# Designing a minibinder against CsoR

The target is CsoR, a bacterial copper-sensing transcriptional repressor.

Target sequence: MTGRATAPQAETTPHPGESCHSHGPDHLCMPEEARRKAARRLAIARGHLESVRKSLEDPDVYCVDVLKQLKAVQGALQGAAGVVLRGHLESHVATAHERGDEQRIVDELMEVFKYT

The site lies toward its C-terminal end, where helices and adjoining loops present hydrophobic side chains among charged ones. A 93-residue minibinder meets it mainly with two helices.

Starting binder: HKTIEEYNEEFIFKIKTVLGNLIYLRDFFSDAMDEYGDKKENFRRIFLRLADRILEVLKELKEEYEKKGLTEKSLEVFEKVYKRAEEIKKETE

Here is the predicted structure of the unmutated complex.
Amino acid sequence: MTGRATAPQAETTPHPGESCHSHGPDHLCMPEEARRKAARRLAIARGHLESVRKSLEDPDVYCVDVLKQLKAVQGALQGAAGVVLRGHLESHVATAHERGDEQRIVDELMEVFKYT
Amino acid sequence: HKTIEEYNEEFIFKIKTVLGNLIYLRDFFSDAMDEYGDKKENFRRIFLRLADRILEVLKELKEEYEKKGLTEKSLEVFEKVYKRAEEIKKETE
């Protein structure tokens, strides 16, 4: 649609964890509720992963149990990623974006999904 | 260094992962289109562009791994994966 592909001065989206509180007009922000929800889900997943890590200190641990727990952690991470993705899309689509935002959204999502 | 068999296993894993990503995106965007009906076409357009880019990634992977040597079995799997990706895109058009 528009040629909103960046000139050298235009910037990519911020990396995860970068501040979105700047007054700058070019920052893409995740809604605060989505950010907090994703962080809480990640904190839970981290605790679960640590429990799995500690279980491997037992020489008698059953590998199938470890594999099952790893799959559960992977599912929790996928859920957290879904919250982040949903928050990102809500920020860009539901808040009356101009047609030029579509190319930026596509490029951002390909950075995530092209190789993972 | 990797054997031909290891390269082919790696190739199969990568193309199935990319297809899995497309399927995840299809389902995610379908849910968004249902929830945001007044913006359905915006989500649809974005998904279709993602699908095109993913089809290109699949072609790039095939070209890359052909240099390493792809078996007939791996090429058959690629053809099925690519066809499924095209079908997913077409279902959304």

Every structure and binding outcome here is a prediction, with no measurement behind it. Each design makes substitutions in the binder's parent sequence, the best so far, and is compared with it.

## The two helices and their connecting loop

Problem: Does changing leucine 25 to alanine, phenylalanine 29 to tyrosine, tyrosine 36 to phenylalanine and arginine 45 to lysine affect binding?

Solution: It seems to: predicted binding weakens greatly, and no reliable complex emerges. In the parent, Leu25 rests on target Phe113, Phe29 on target Leu89 and Leu109, and Tyr36 on target Glu90, while Arg45 pairs with target Glu102. Shrinking one hydrophobic side chain and adding a hydroxyl to another may spoil the packing, but no substitution is isolated.

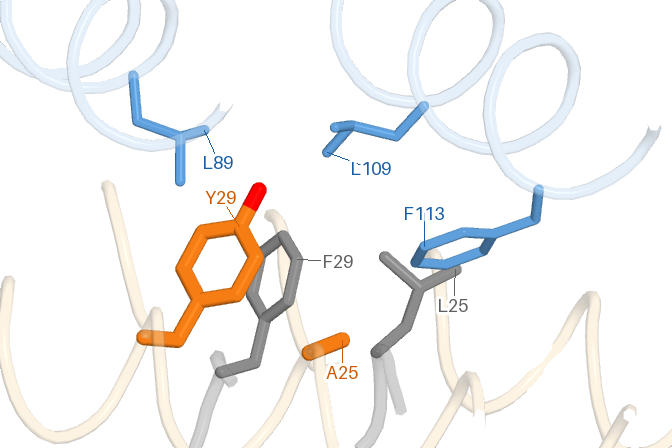
Phenylalanine 29 to tyrosine and leucine 25 to alanine near target Leu89, Leu109 and Phe113, with old side chains gray, new ones orange and target residues blue. Only one of the repeated predictions is pictured each time, with dashes for its possible hydrogen bonds; the description keeps to bonds found in a majority of the models.

Problem: Does arginine 45 to histidine, in helix 2, make a stronger binder or a weaker one?

Solution: Neither; it is predicted to bind equivalently. The salt bridge to target Glu102 disappears and histidine only grazes that residue, so the bridge looks dispensable here.

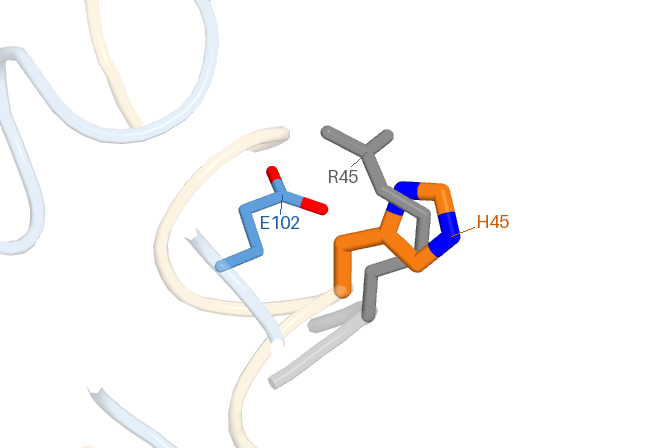
Arginine 45 to histidine beside target Glu102.

Problem: Is it bad news to change asparagine 21 to valine, phenylalanine 28 to aspartate, phenylalanine 29 to tyrosine and arginine 53 to leucine?

Solution: Yes, predicted binding suffers badly, leaving no trustworthy pose. Valine cannot reproduce Asn21's hydrogen bond to the backbone of target Phe113, and aspartate puts charge where Phe28 covered target Leu85, Arg86 and Leu89. Either could hurt, as could Tyr29, which also appeared in the first design.

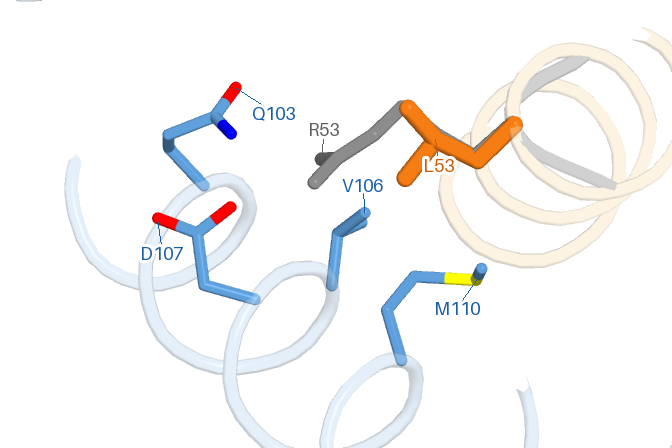
Arginine 53 to leucine, laid onto the parent's pose, near target Val106, Asp107 and Met110.

Problem: Does arginine 53 to leucine alone affect binding?

Solution: It doesn't appear to in the prediction. This helix 2 position loses its salt bridge to target Asp107 but still lies against target Met110. The previous collapse therefore probably involves the helix 1 substitutions.

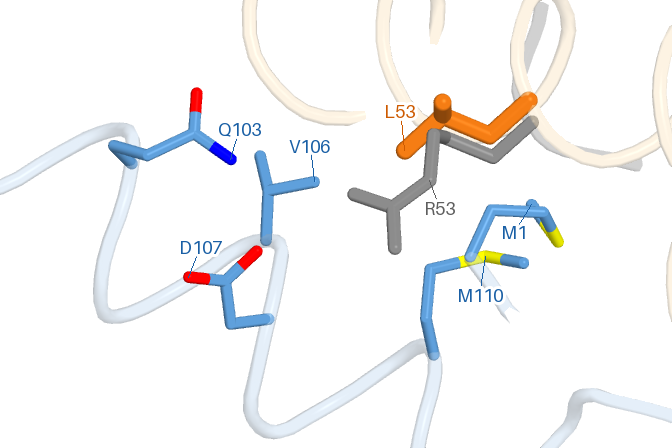
Arginine 53 to leucine near target Gln103, Val106, Asp107 and Met110.

Problem: With phenylalanine 28 to methionine and arginine 49 to methionine, is the binder stronger or weaker?

Solution: Stronger, by prediction, and this becomes the parent sequence. Met28 keeps target Leu85 and Arg86, trading Leu89 for Gly82. Met49 gives up a salt bridge to target Glu102 and lies along Glu102, Gln103 and Val106. Flexible nonpolar chains may fit these surfaces better, though neither can take sole credit.

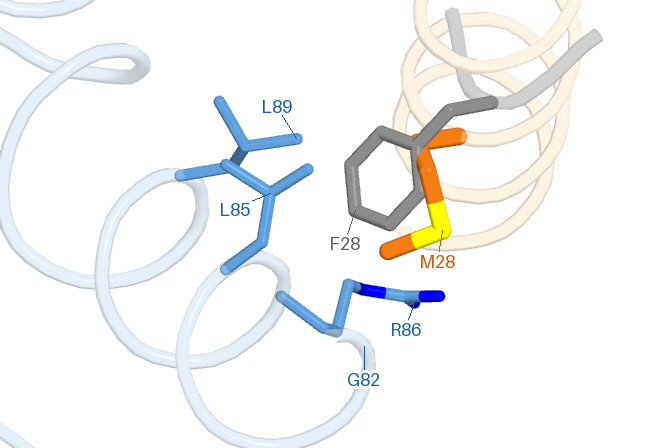
Phenylalanine 28 to methionine near target Gly82, Leu85, Arg86 and Leu89.

Problem: Is it bad news to change valine 18 to aspartate, tyrosine 24 to aspartate, arginine 53 to phenylalanine and leucine 61 to valine?

Solution: Yes, modelled binding suffers severely, with no dependable pose. Val18 lay against target Tyr115, which Leu61 only brushed, and Tyr24 against target Leu85 and Phe113. Charges on these hydrophobic contacts are plausible culprits, although Arg53's bridge to target Asp107 also goes.

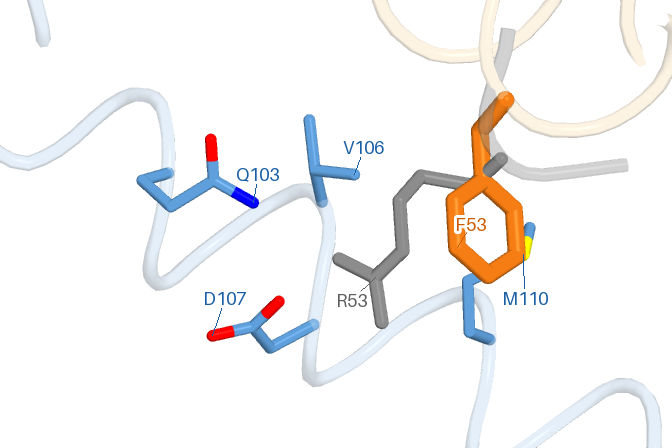
Arginine 53 to phenylalanine near target Val106, Asp107 and Met110.

## The surfaces around target Arg86 and Met110

Problem: Does aspartate 31 to glutamate, in helix 1, affect binding?

Solution: Apparently not, as computed, so the parent stays. The longer side chain turns a glancing contact with target Arg86 into a salt bridge, while binder Val18 loses target Tyr115. Water may compete for such a bridge, limiting its value.

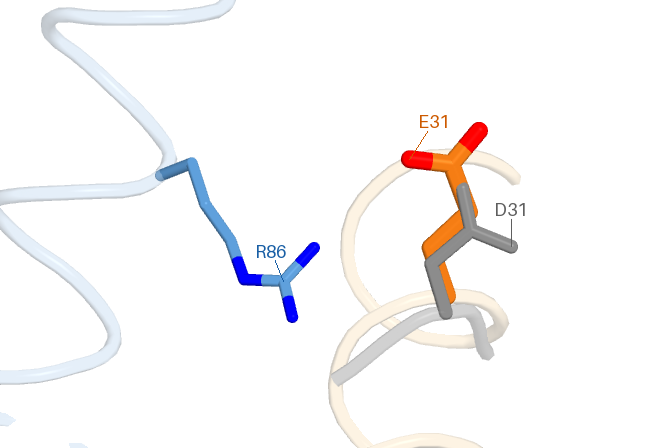
Aspartate 31 to glutamate beside target Arg86.

Problem: Do glutamate 35 to lysine, arginine 53 to glutamate, isoleucine 54 to methionine and valine 57 to phenylalanine give a stronger binder or a weaker one?

Solution: A stronger one is predicted, and all four carry forward. Glu35 paired with target Arg86 but sat near the like-charged Glu90; Lys35 pairs with Glu90 instead. Met54 extends from target Met110 to Phe113 and Lys114, and Phe57 keeps the Lys114 contact. Glu53 hydrogen-bonds to target Gln103, although it now neighbors the acidic Asp107. Relieved repulsion at 35 and broader packing at 54 may outweigh that cost.

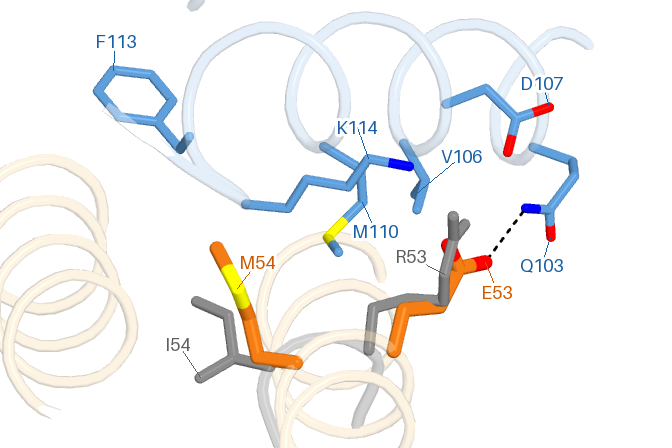
Arginine 53 to glutamate and isoleucine 54 to methionine near target Gln103, Asp107, Met110, Phe113 and Lys114.

Problem: Is alanine 32 to leucine, in helix 1, bad news?

Solution: No, good news: predicted binding rises, making this the new parent. Alanine had no lasting contact, whereas leucine reaches target Arg86, Leu89 and Glu90. It probably fills a gap lined by Leu89 and the carbon stems of its charged neighbors.

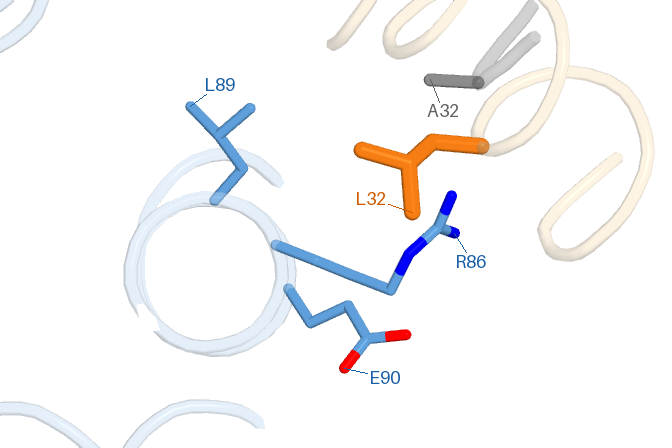
Alanine 32 to leucine near target Arg86, Leu89 and Glu90.

Problem: Does leucine 32 to tyrosine affect binding?

Solution: It seems to: predicted binding weakens sharply. Tyrosine touches the same target residues and adds hydrogen bonds to Glu90 and the Arg86 backbone, so its contacts don't explain the drop. The ring may be too bulky, and binder Ile46 does lose target Ile105.

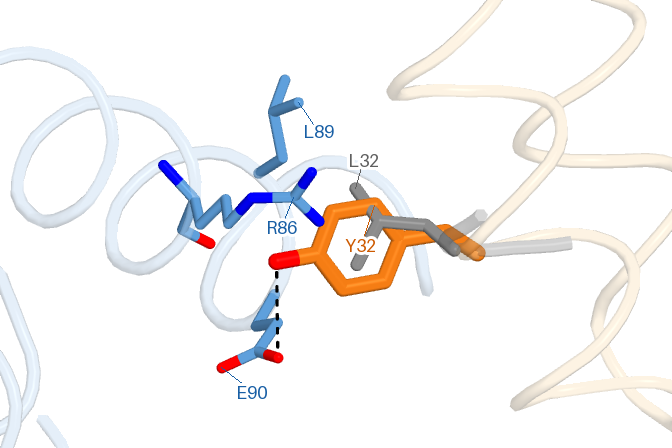
Leucine 32 to tyrosine near target Arg86, Leu89 and Glu90.

Problem: With asparagine 42 to isoleucine and glutamate 53 to leucine, is the binder stronger or weaker?

Solution: Weaker, by prediction. Ile42 touches target Val93 and His97 but lacks asparagine's hydrogen bond to the Ala94 backbone. Leu53 keeps target Met110 and loses Gln103 and Val106. Since leucine at 53 was tolerated earlier, position 42 is a suspect, though that comparison was with arginine in another parent.

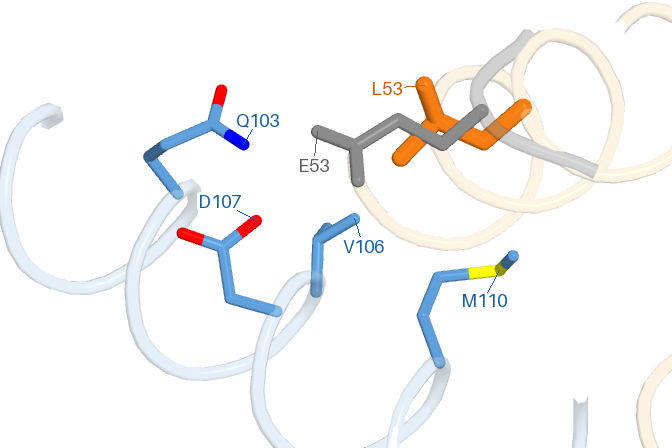
Glutamate 53 to leucine near target Gln103, Val106, Asp107 and Met110.

Problem: Is aspartate 31 to leucine bad news?

Solution: No, the prediction is neutral. Aspartate only skimmed target Arg86, and leucine finds no regular partner. As with glutamate, this position seems peripheral.

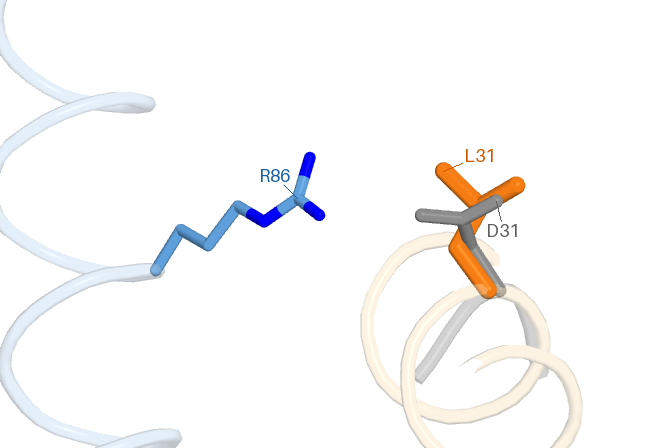
Aspartate 31 to leucine beside target Arg86.

## Helix 2, the loop and their helix 1 neighbors

Problem: Does changing lysine 14 to arginine, aspartate 38 to glycine, phenylalanine 43 to threonine and glutamate 53 to methionine affect binding?

Solution: It seems to: modelled binding weakens. Positions 14 and 38 make no lasting contact before or after. Thr43 still touches target Val93, while Met53 keeps target Val106 and Met110 but loses the Gln103 hydrogen bond. That loss or the smaller residue at 43 could contribute.

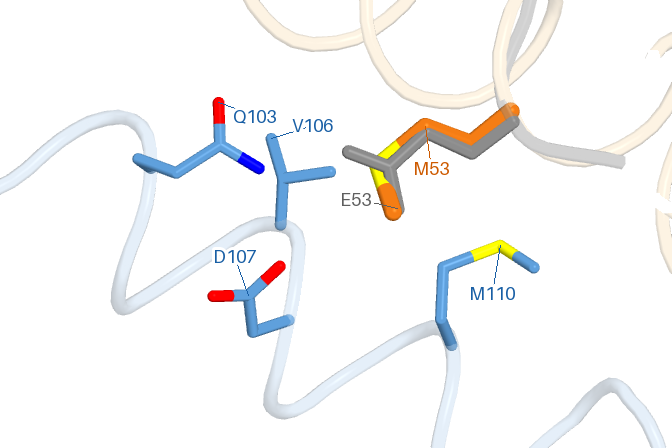
Glutamate 53 to methionine near target Gln103, Val106, Asp107 and Met110.

Problem: Do tyrosine 24 to serine, aspartate 31 to asparagine, aspartate 38 to glycine and arginine 45 to lysine give a stronger binder or a weaker one?

Solution: A weaker one is expected. Serine abandons Tyr24's packing against target Leu85 and Phe113. Asn31 gains a hydrogen bond to target Arg86, and Lys45 keeps the bridge to target Glu102 while losing His97. Positions 31 and 45 have tolerated change, so the missing ring is the likeliest cause, though Gly38 could loosen the loop.

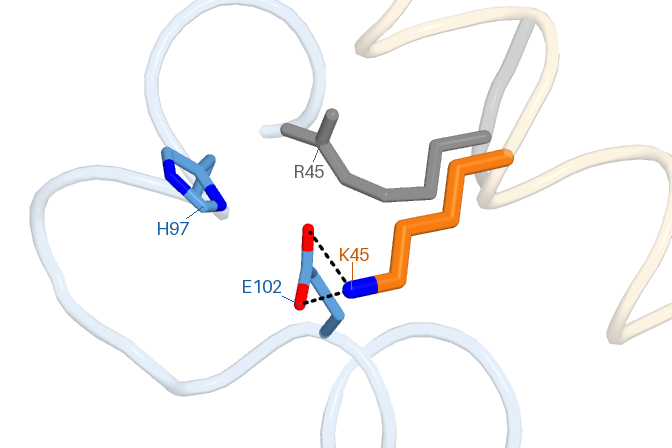
Arginine 45 to lysine near target His97 and Glu102.

Problem: Is phenylalanine 43 to tyrosine bad news?

Solution: No, predicted binding holds level. The ring stays on target Val93, and the hydroxyl bonds to the backbone of target Leu89, perhaps merely replacing a bond to water.

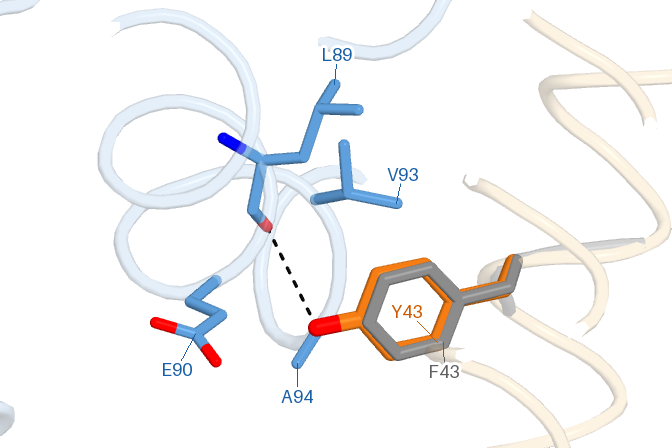
Phenylalanine 43 to tyrosine near target Leu89 and Val93.

Problem: Does changing phenylalanine 43 to isoleucine and leucine 50 to proline affect binding?

Solution: It seems to: computed binding falls steeply. Ile43 retains target Val93, but Pro50 keeps only target Val106, losing Leu109 and Met110. Proline also lacks the backbone NH a helix needs, so it probably distorts helix 2, although it is not tested alone.

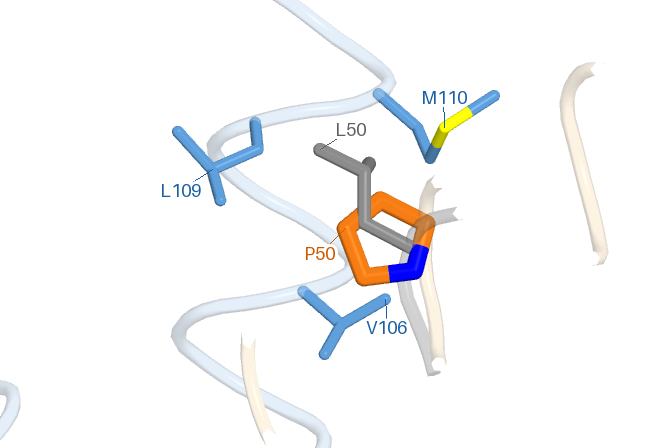
Leucine 50 to proline near target Val106, Leu109 and Met110.

Problem: Does methionine 54 to tyrosine make a stronger binder or a weaker one?

Solution: A weaker one, as modelled. Methionine spans target Met110 and Phe113, while tyrosine touches only Met110. The rigid ring apparently cannot follow the flexible chain's path.

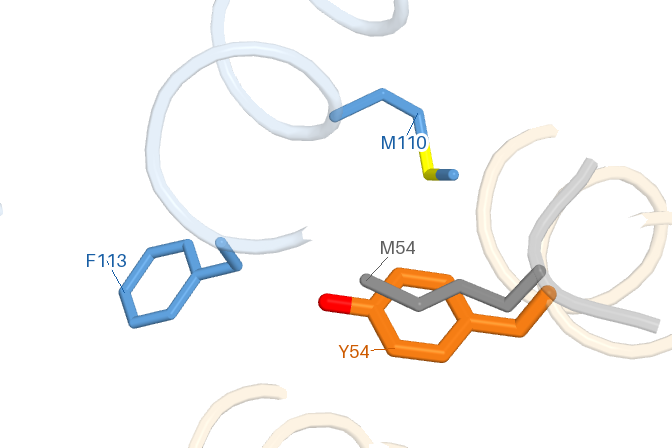
Methionine 54 to tyrosine near target Met110 and Phe113.

Problem: Is lysine 39 to valine, in the binder's loop, bad news?

Solution: No, it is neutral in the prediction. Both side chains rest on target Ala94, suggesting that this contact needs no charge.

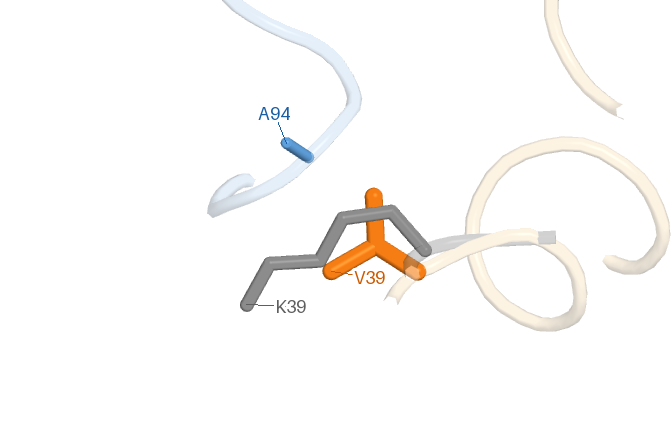
Lysine 39 to valine beside target Ala94.

## What CsoR wants from a binder

The best design is the parent that introduced Leu32, also carrying Met28, Lys35, Met49, Glu53, Met54 and Phe57. It is predicted to bind far better than the start, with a confidently modelled interface.

Final binder: HKTIEEYNEEFIFKIKTVLGNLIYLRDMFSDLMDKYGDKKENFRRIFLMLADEMLEFLKELKEEYEKKGLTEKSLEVFEKVYKRAEEIKKETE

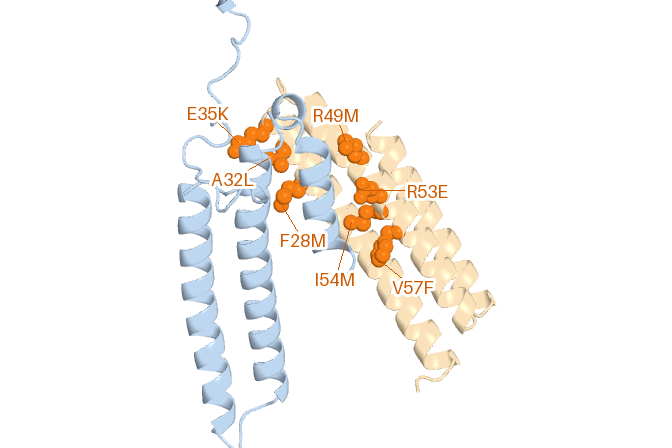
The final complex, with the target pale blue, the binder pale orange and side chains that differ from the start as orange spheres.

The predictions favor well-fitted hydrophobic packing. On binder helix 1, Tyr24, Leu25, Met28, Phe29 and Leu32 cover target Leu85, Leu89, Leu109 and Phe113. On helix 2, Ile46, Met49, Leu50 and Met54 cover the stretch from target Ile105 to Phe113. The clearest single preferences are leucine at 32 and methionine at 54.

Around this core, the favored design has Asn21 and Asn42 bonding to the target backbone, Glu53 bonding to target Gln103 and Lys35 facing target Glu90, though none is tested alone. Binder positions 31, 39 and 45 tolerate some variation, and an extra salt bridge or hydrogen bond need not help.

The predictions disfavor tyrosine at 32 or 54. Less certainly, because these come in groups, they warn against aspartate on the hydrophobic face, small residues at 24 or 25, tyrosine at 29 and proline within helix 2.